# Tuning a minibinder against a bacterial PIN domain

Target, a bacterial PIN domain protein: MVLVDSSVWIGYFRGEKKAKHLDHLIETNTACVNDLILAELLPSIAHKNEPDLRELLLVVQRIPLVIRWDHIISMQTANLKNGINKVGIPDLIIMQNAQEHSVPLFTLDRHFALMSKIHGITLYEV

Starting design, a 63-residue minibinder: SEALRRARFAVRFRYLARRHFLKERREAAREAGDEEEEEEVEEEMEEAEEEYERRMRELDALQ

Co-folded model of the target and the binder:
């Protein structure tokens, strides 16, 4: 399974080339989301009155999200020591969730490339 | 079969995702008064729907 963050879903909705590989993950049922990612995506879909798209997104596999706040604090502390600044708490939660489930993370956000080396997460490579 | 159900799901997902994006472009074109962009978006919406129908017919033929 591959955890697909909001940047990829949004790029996919916009037709961005970098997100095209999501087609394969959807077809093979290997894409997953969590409740944080859904909370980021569903309000816009509801606002634009796309109930069919909403229903399909809710069918995507969902991995449990448990926030380990001490791990979040440790990750941000390590980021600052390594000169990685301005990483939001939601991104840390996504990274910790991917680590806990041992799944690759598919993302278009450059912060994850920097953090993957420090925190030892696997990024989904095209 | 399960493989065909997954393929139909993916085709439908891709179409609805493109349509959502095109609706956003159309709204932006209307707010800007850009009639050329609005016409282009309407053409892309027709093309997306035709491709969706074609892909679904191809999957139906595999049944």
């Amino acid at each position: 399974m591959v955890l697909v963050d909001s940047s990829v879903w949004i790029g996919y909705f916009r037709g961005e080339k970098k997100a095209k590989h999501l087609d394969h993950l959807i077809e093979t049922n290997t894409a997953c989301v969590n409740d944080l990612i859904l909370a980021e995506l569903l309000p816009s879909i509801a606002h634009k009155n796309e109930p069919d798209l909403r229903e399909l997104l809710l069918v995507v596999q969902r991995i449990p999200l448990v926030i380990r706040w001490d791990h979040i604090i440790s990750m941000q502390t390590a980021n600052l020591k390594n000169g990685i600044n301005k990483v939001g708490i939601p991104d840390l939660i996504i990274m910790q969730n991917a680590q806990e489930h041992s799944v690759p993370l598919f993302t278009l956000d450059r912060h994850f490339a920097l953090m993957s080396k420090i925190h030892g997460i696997t990024l989904y490579e095209v | 079969s399960e493989a065909l159900r997954r393929a139909r799901f993916a085709v439908r997902f891709r179409y609805l995702a493109r349509r959502h994006f095109l609706k956003e472009r159309r709204e932006a074109a209307r707010e800007a008064g850009d009639e050329e962009e609005e016409e282009e978006v309407e053409e892309e919406m027709e093309e997306a729907e035709e491709e969706y129908e074609r892909r679904m017919r191809e999957l139906d033929a595999l049944q």

The site is a mostly helical patch of the target. Its hydrophobic center includes Trp9, Phe13, Ile26, Leu53, Leu56 and Leu57, with charged residues such as Asp23, Lys48, Glu50 and Asp52 around the rim. The binder lays its first helix across this patch.

All structures and binding effects here are computed, and would need experiments to confirm them. Each step is compared with the parent sequence, the best design up to that point.

## 1. F13Y + E24W

This pair ranks lower than the starting design. Binder Phe13 sits in the hydrophobic center, and tyrosine keeps most of its contacts but loses target Leu57. Trp24 stays against target Lys48, adding His47 and a hydrogen bond to Ser44. Burying the tyrosine hydroxyl may be the cost, though the two effects are not separated.

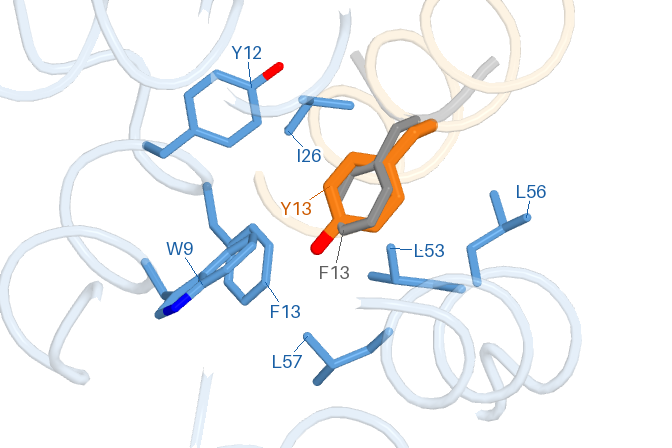
F13Y, with the old side chain in gray, the new one in orange and target residues, including Trp9, Ile26 and Leu57, in blue. In every panel, a dashed line is a polar contact in that particular model; a bond that most other predictions lack is treated as absent in the text.

## 2. F13Y + F21H

The design ranks much lower, and no reliable binding arrangement emerges. Binder Phe21 had rested against target Phe13 and Arg14, so both mutations make an aromatic contact more polar. Either could be responsible.

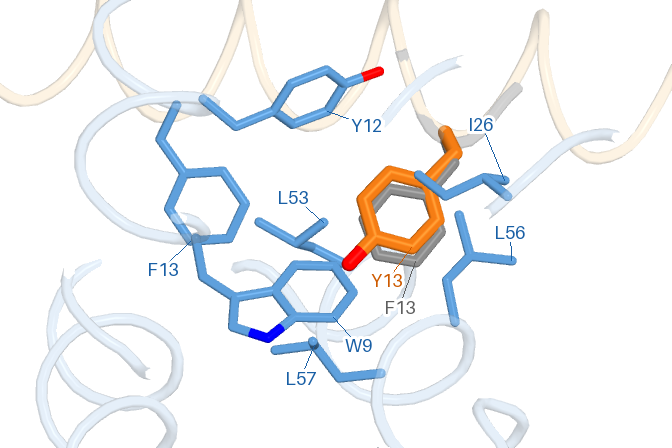
F13Y among target Trp9, Tyr12, Ile26 and Leu56.

## 3. F9M + K23L

These mutations rank lower. Binder Phe9 spans target Ile26, Leu56 and Val59, whereas methionine reaches only Val59. Replacing binder Lys23 with leucine removes a salt bridge to target Glu50. Both losses plausibly contribute.

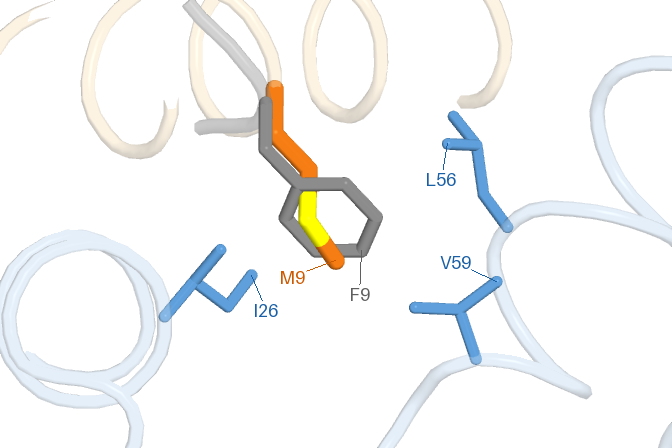
F9M beside target Ile26, Leu56 and Val59.

## 4. F13T + E24P

The result ranks far lower, with no dependable model of the complex. Threonine is small and polar for the pocket that binder Phe13 fills. Proline, replacing Glu24 next to target Lys48, may also disrupt the binder's helix.

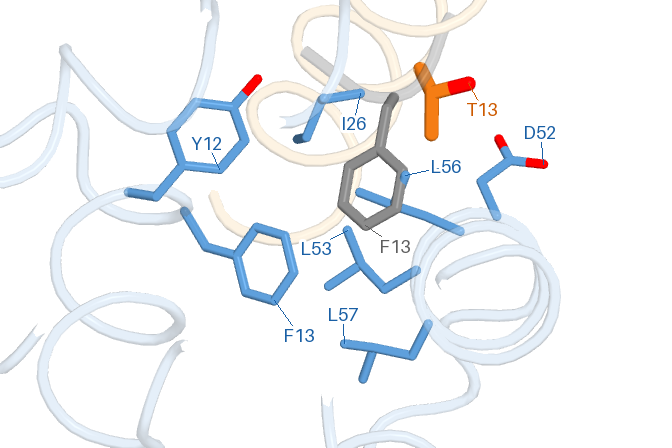
F13T with target Tyr12, Ile26, Leu53 and Leu57.

## 5. F9Y + H20W

This design ranks higher and becomes the parent sequence. Tyr9 keeps the phenylalanine's contacts and adds a hydrogen bond to the backbone of target Leu56. Trp20 retains the histidine's target neighbors, Phe13, Lys48, Glu50 and Leu53, while reaching Ile45 and hydrogen bonding to the Ser44 backbone. Each ring gains a polar anchor, so the credit could belong to either.

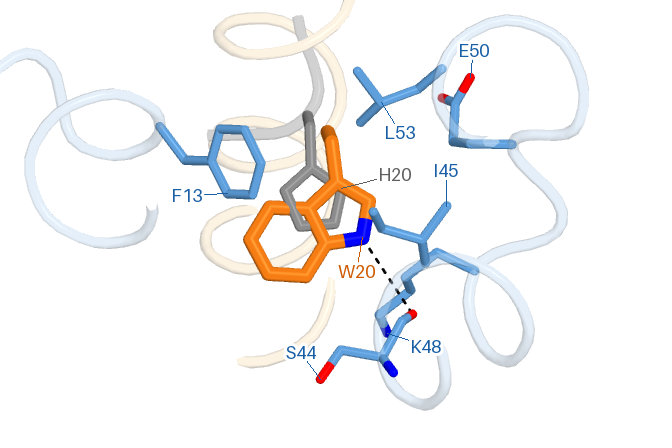
H20W near target Phe13, Ser44, Ile45 and Lys48.

## 6. Y9A + R18F

The ranking falls much lower. Alanine gives up everything Tyr9 did against target Ile26, Leu56 and Val59. Binder Arg18 only grazed target Phe13, and its replacement makes no lasting contact, so the missing tyrosine is the likelier cause.

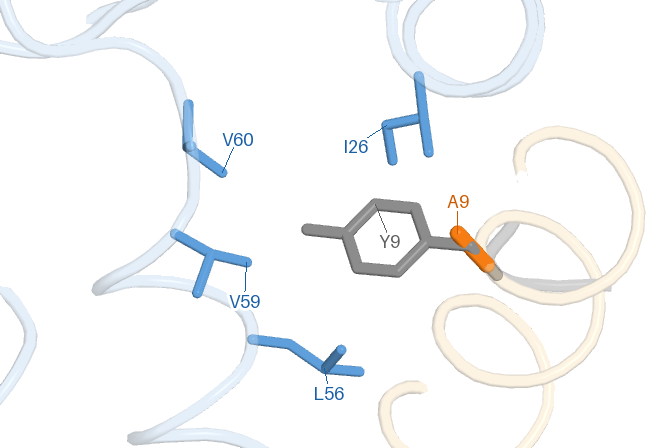
Y9A opposite target Ile26, Leu56, Val59 and Val60.

## 7. A17G

On its own, this mutation ranks far higher and is carried forward. Binder Ala17 pressed against target Tyr12 and Phe13, while glycine just brushes Phe13 and Leu53. Binder Phe13 now reaches target Phe13 and Val60 in place of Tyr12, and binder Ala10 meets target Ile26, although binder Arg12 loses its salt bridge to Asp52.

Glycine usually destabilizes a helix. Here, removing a methyl group may let the helix settle more comfortably onto the target.

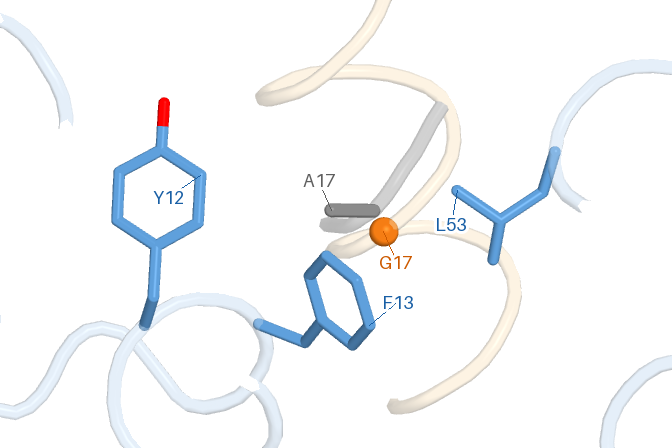
A17G facing target Tyr12, Phe13 and Leu53.

## 8. R6K + L16Y

The pair ranks about level with the parent sequence, which stays. Lys6 lacks the arginine's hydrogen bonds to target Asn29 and the Ile26 backbone. Tyr16 touches the same target residues as leucine: Asp52, Leu53 and Leu56. Binder Arg12 regains its salt bridge, so gains and losses may cancel.

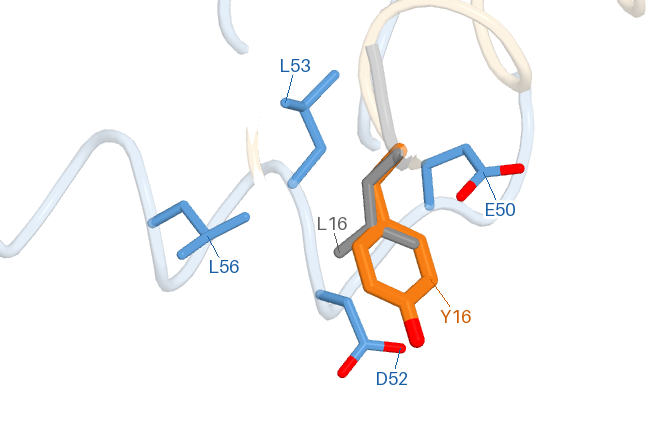
L16Y alongside target Asp52, Leu53 and Leu56.

## 9. F13L + R18F

Together these rank higher, giving a new parent sequence. Leu13 keeps target Trp9, Phe13, Ile26, Leu56 and Leu57 but lets go of Leu53 and Val60. Phe18, like the arginine, only skims target Phe13 and Arg14, and binder Arg12 recovers its salt bridge with Asp52. Leucine may fit the pocket better, but the contacts do not clearly explain the gain or assign it to one mutation.

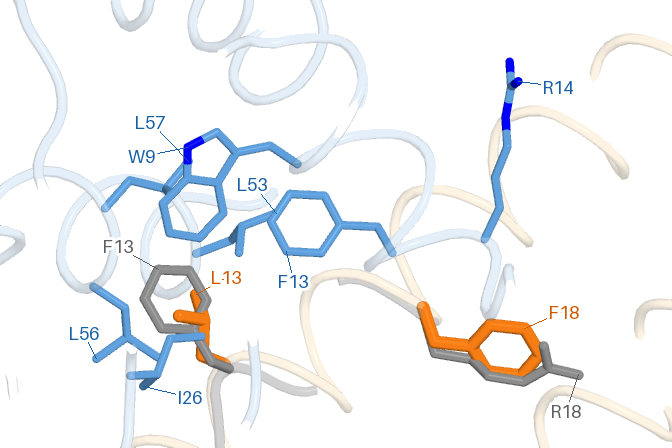
F13L + R18F with target Trp9, Phe13, Arg14, Ile26 and Leu57.

## 10. G17L + E27D

This variant ranks much lower. Binder Asp27 preserves the glutamate's salt bridge to target Lys48. Leu17 fills the space glycine left, contacting target Trp9, Phe13 and Leu53, while binder Leu13 loses Trp9. Taken with step 7, this suggests that bulk at position 17 crowds the interface, even as it makes contacts of its own.

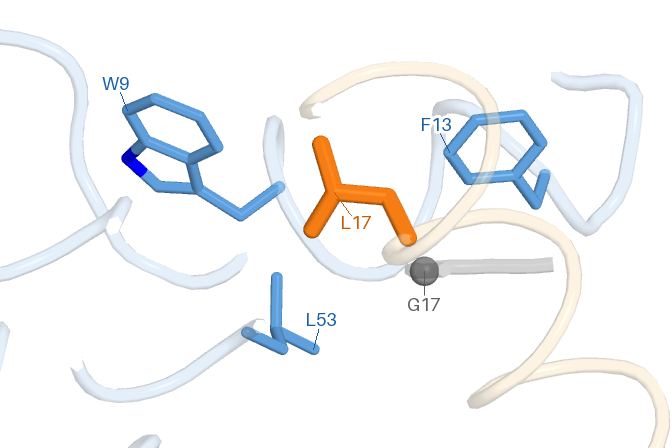
G17L against target Trp9, Phe13 and Leu53.

## 11. R19K + E24M

The design ranks lower. Lys19 keeps the positive charge but not the arginine's salt bridge to target Glu50, perhaps because it is shorter. Met24 still lies along target Lys48 but loses the hydrogen bond that Glu24 makes to Ser44 in the parent sequence.

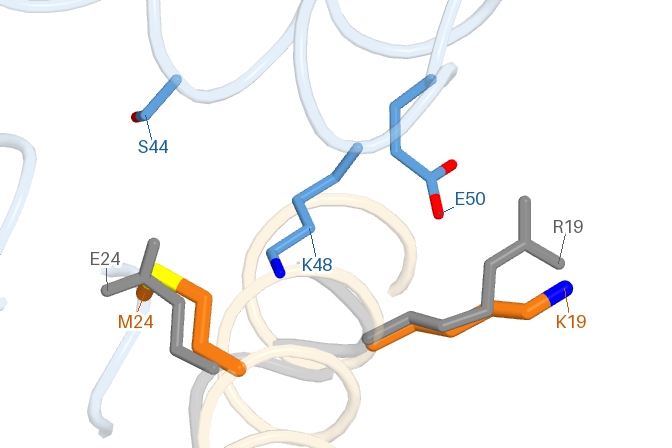
R19K + E24M near target Ser44, Lys48 and Glu50.

## 12. R6M + W20R

These changes also rank lower. Met6 stays near target Glu27 and Asn29 without the arginine's hydrogen bonds. Arg20 bridges to target Glu50, but gives up the tryptophan's contacts with Phe13, Ser44, Ile45 and Leu53, and brings a positive charge close to Lys48. Binder Arg19 loses its own bridge to Glu50, so the new one may simply displace it.

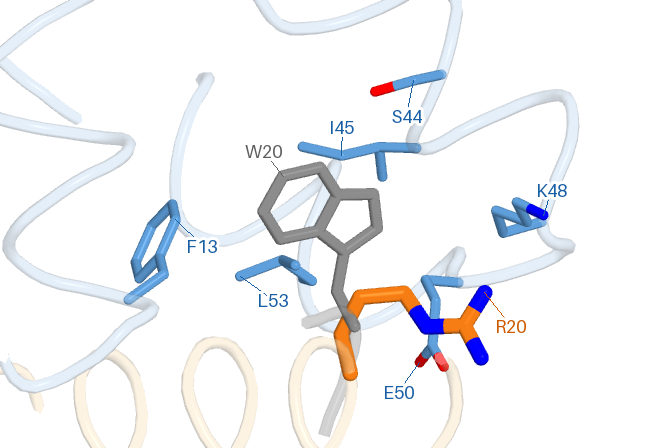
W20R among target Phe13, Ile45, Lys48 and Glu50.

## 13. K23W + E27W

The double tryptophan ranks far lower. Binder Lys23 had a salt bridge to target Glu50 and hydrogen bonds to the backbones of Lys48 and Asn49, but Trp23 merely leans on Glu50. Trp27 loses the glutamate's salt bridge and hardly reaches Lys48. Large rings seem poor substitutes for charge pairs on this rim.

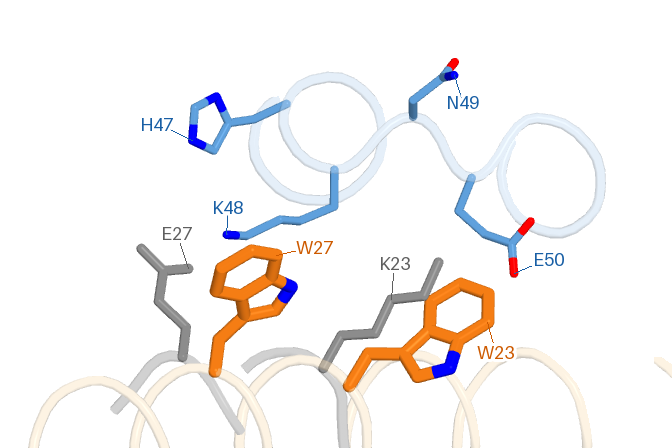
K23W + E27W beside target Lys48, Asn49 and Glu50.

## 14. L13K + K23M

This combination ranks much lower and yields no trustworthy complex. Lysine puts a charge where binder Leu13 met the hydrophobic center, probably a costly burial. Met23 also lacks the amino group that paired with target Glu50.

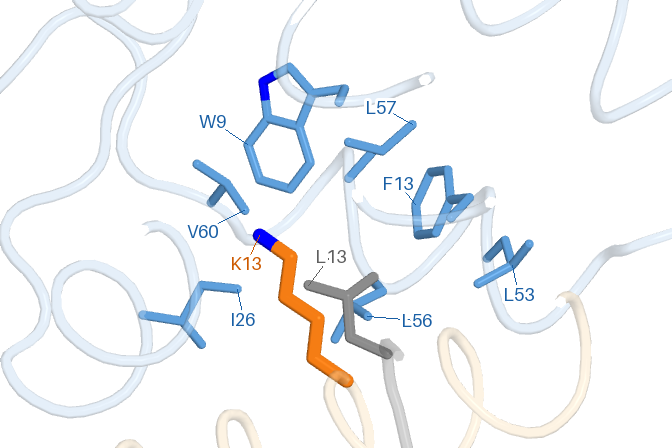
L13K with target Trp9, Phe13, Ile26 and Leu57.

## 15. E24W

Tested alone, this mutation ranks about the same, and the parent sequence is kept. Binder Trp24 trades the glutamate's hydrogen bond to target Ser44 for broader contact with Ser44, His47 and Lys48. That points to F13Y as the problem in step 1, although the parent sequence has changed since.

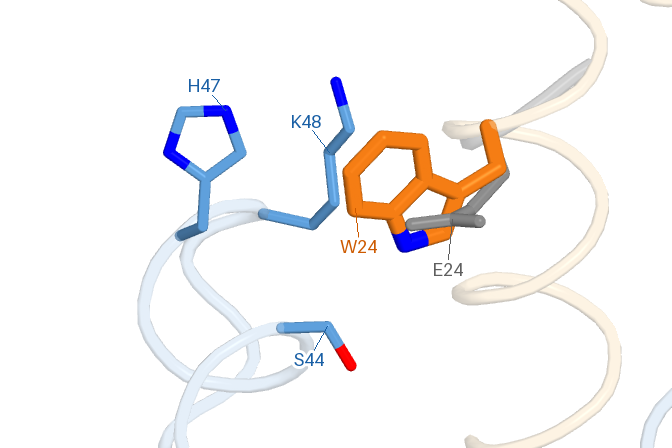
E24W next to target Ser44, His47 and Lys48.

## 16. R19T

The mutation ranks lower. Threonine loses the arginine's salt bridge to target Glu50, and binder Trp20 and Lys23 lose hydrogen bonds to target Ser44 and Lys48, respectively. As in step 11, the arginine's charge and reach appear to help organize this edge.

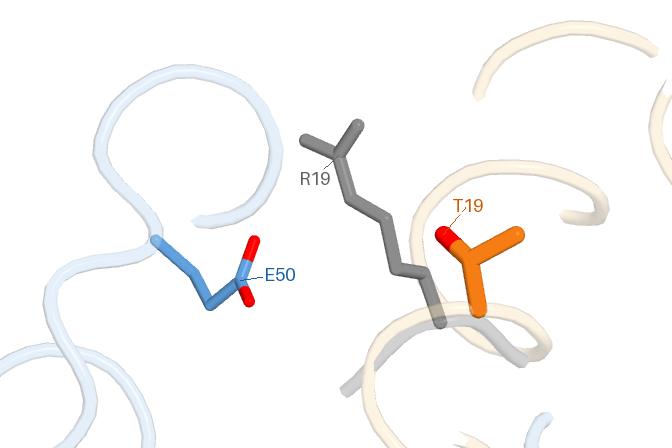
R19T opposite target Glu50.

## The final design

The best design comes from step 9 and carries F9Y + F13L + A17G + R18F + H20W. It ranks far higher than the start, with a confidently predicted interface.

Final sequence: SEALRRARYAVRLRYLGFRWFLKERREAAREAGDEEEEEEVEEEMEEAEEEYERRMRELDALQ

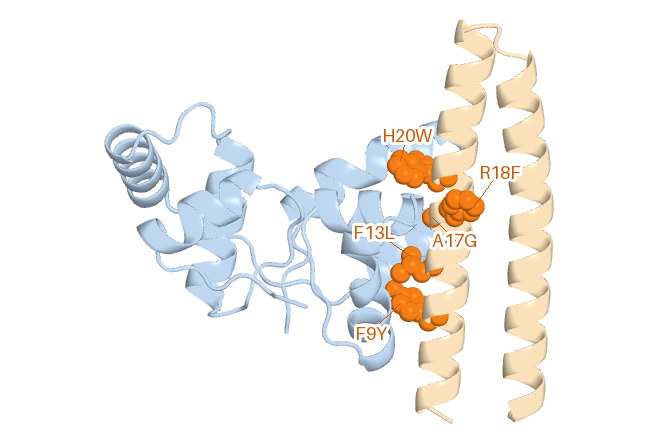
The final complex, with the target in pale blue, the binder in pale orange and side chains that differ from the start as orange spheres.

## What this target wants

At the center, the predictions favor a nonpolar side chain at binder position 13, with leucine in the best design, and glycine at 17, the clearest single gain. On either side they favor aromatics that also hydrogen bond: Tyr9 at target Leu56 and Trp20 at target Ser44.

On the rim, they favor keeping binder Arg19 and Lys23 by target Glu50, and an acidic residue at 27 by target Lys48. Position 24 tolerates glutamate or tryptophan, and 16 appears to accept leucine or tyrosine.

The changes to avoid, judging largely from paired mutations, are polarity or charge at 13, bulk at 17, losing the rings at 9 and 20, and swapping the rim's salt bridges for hydrophobic side chains.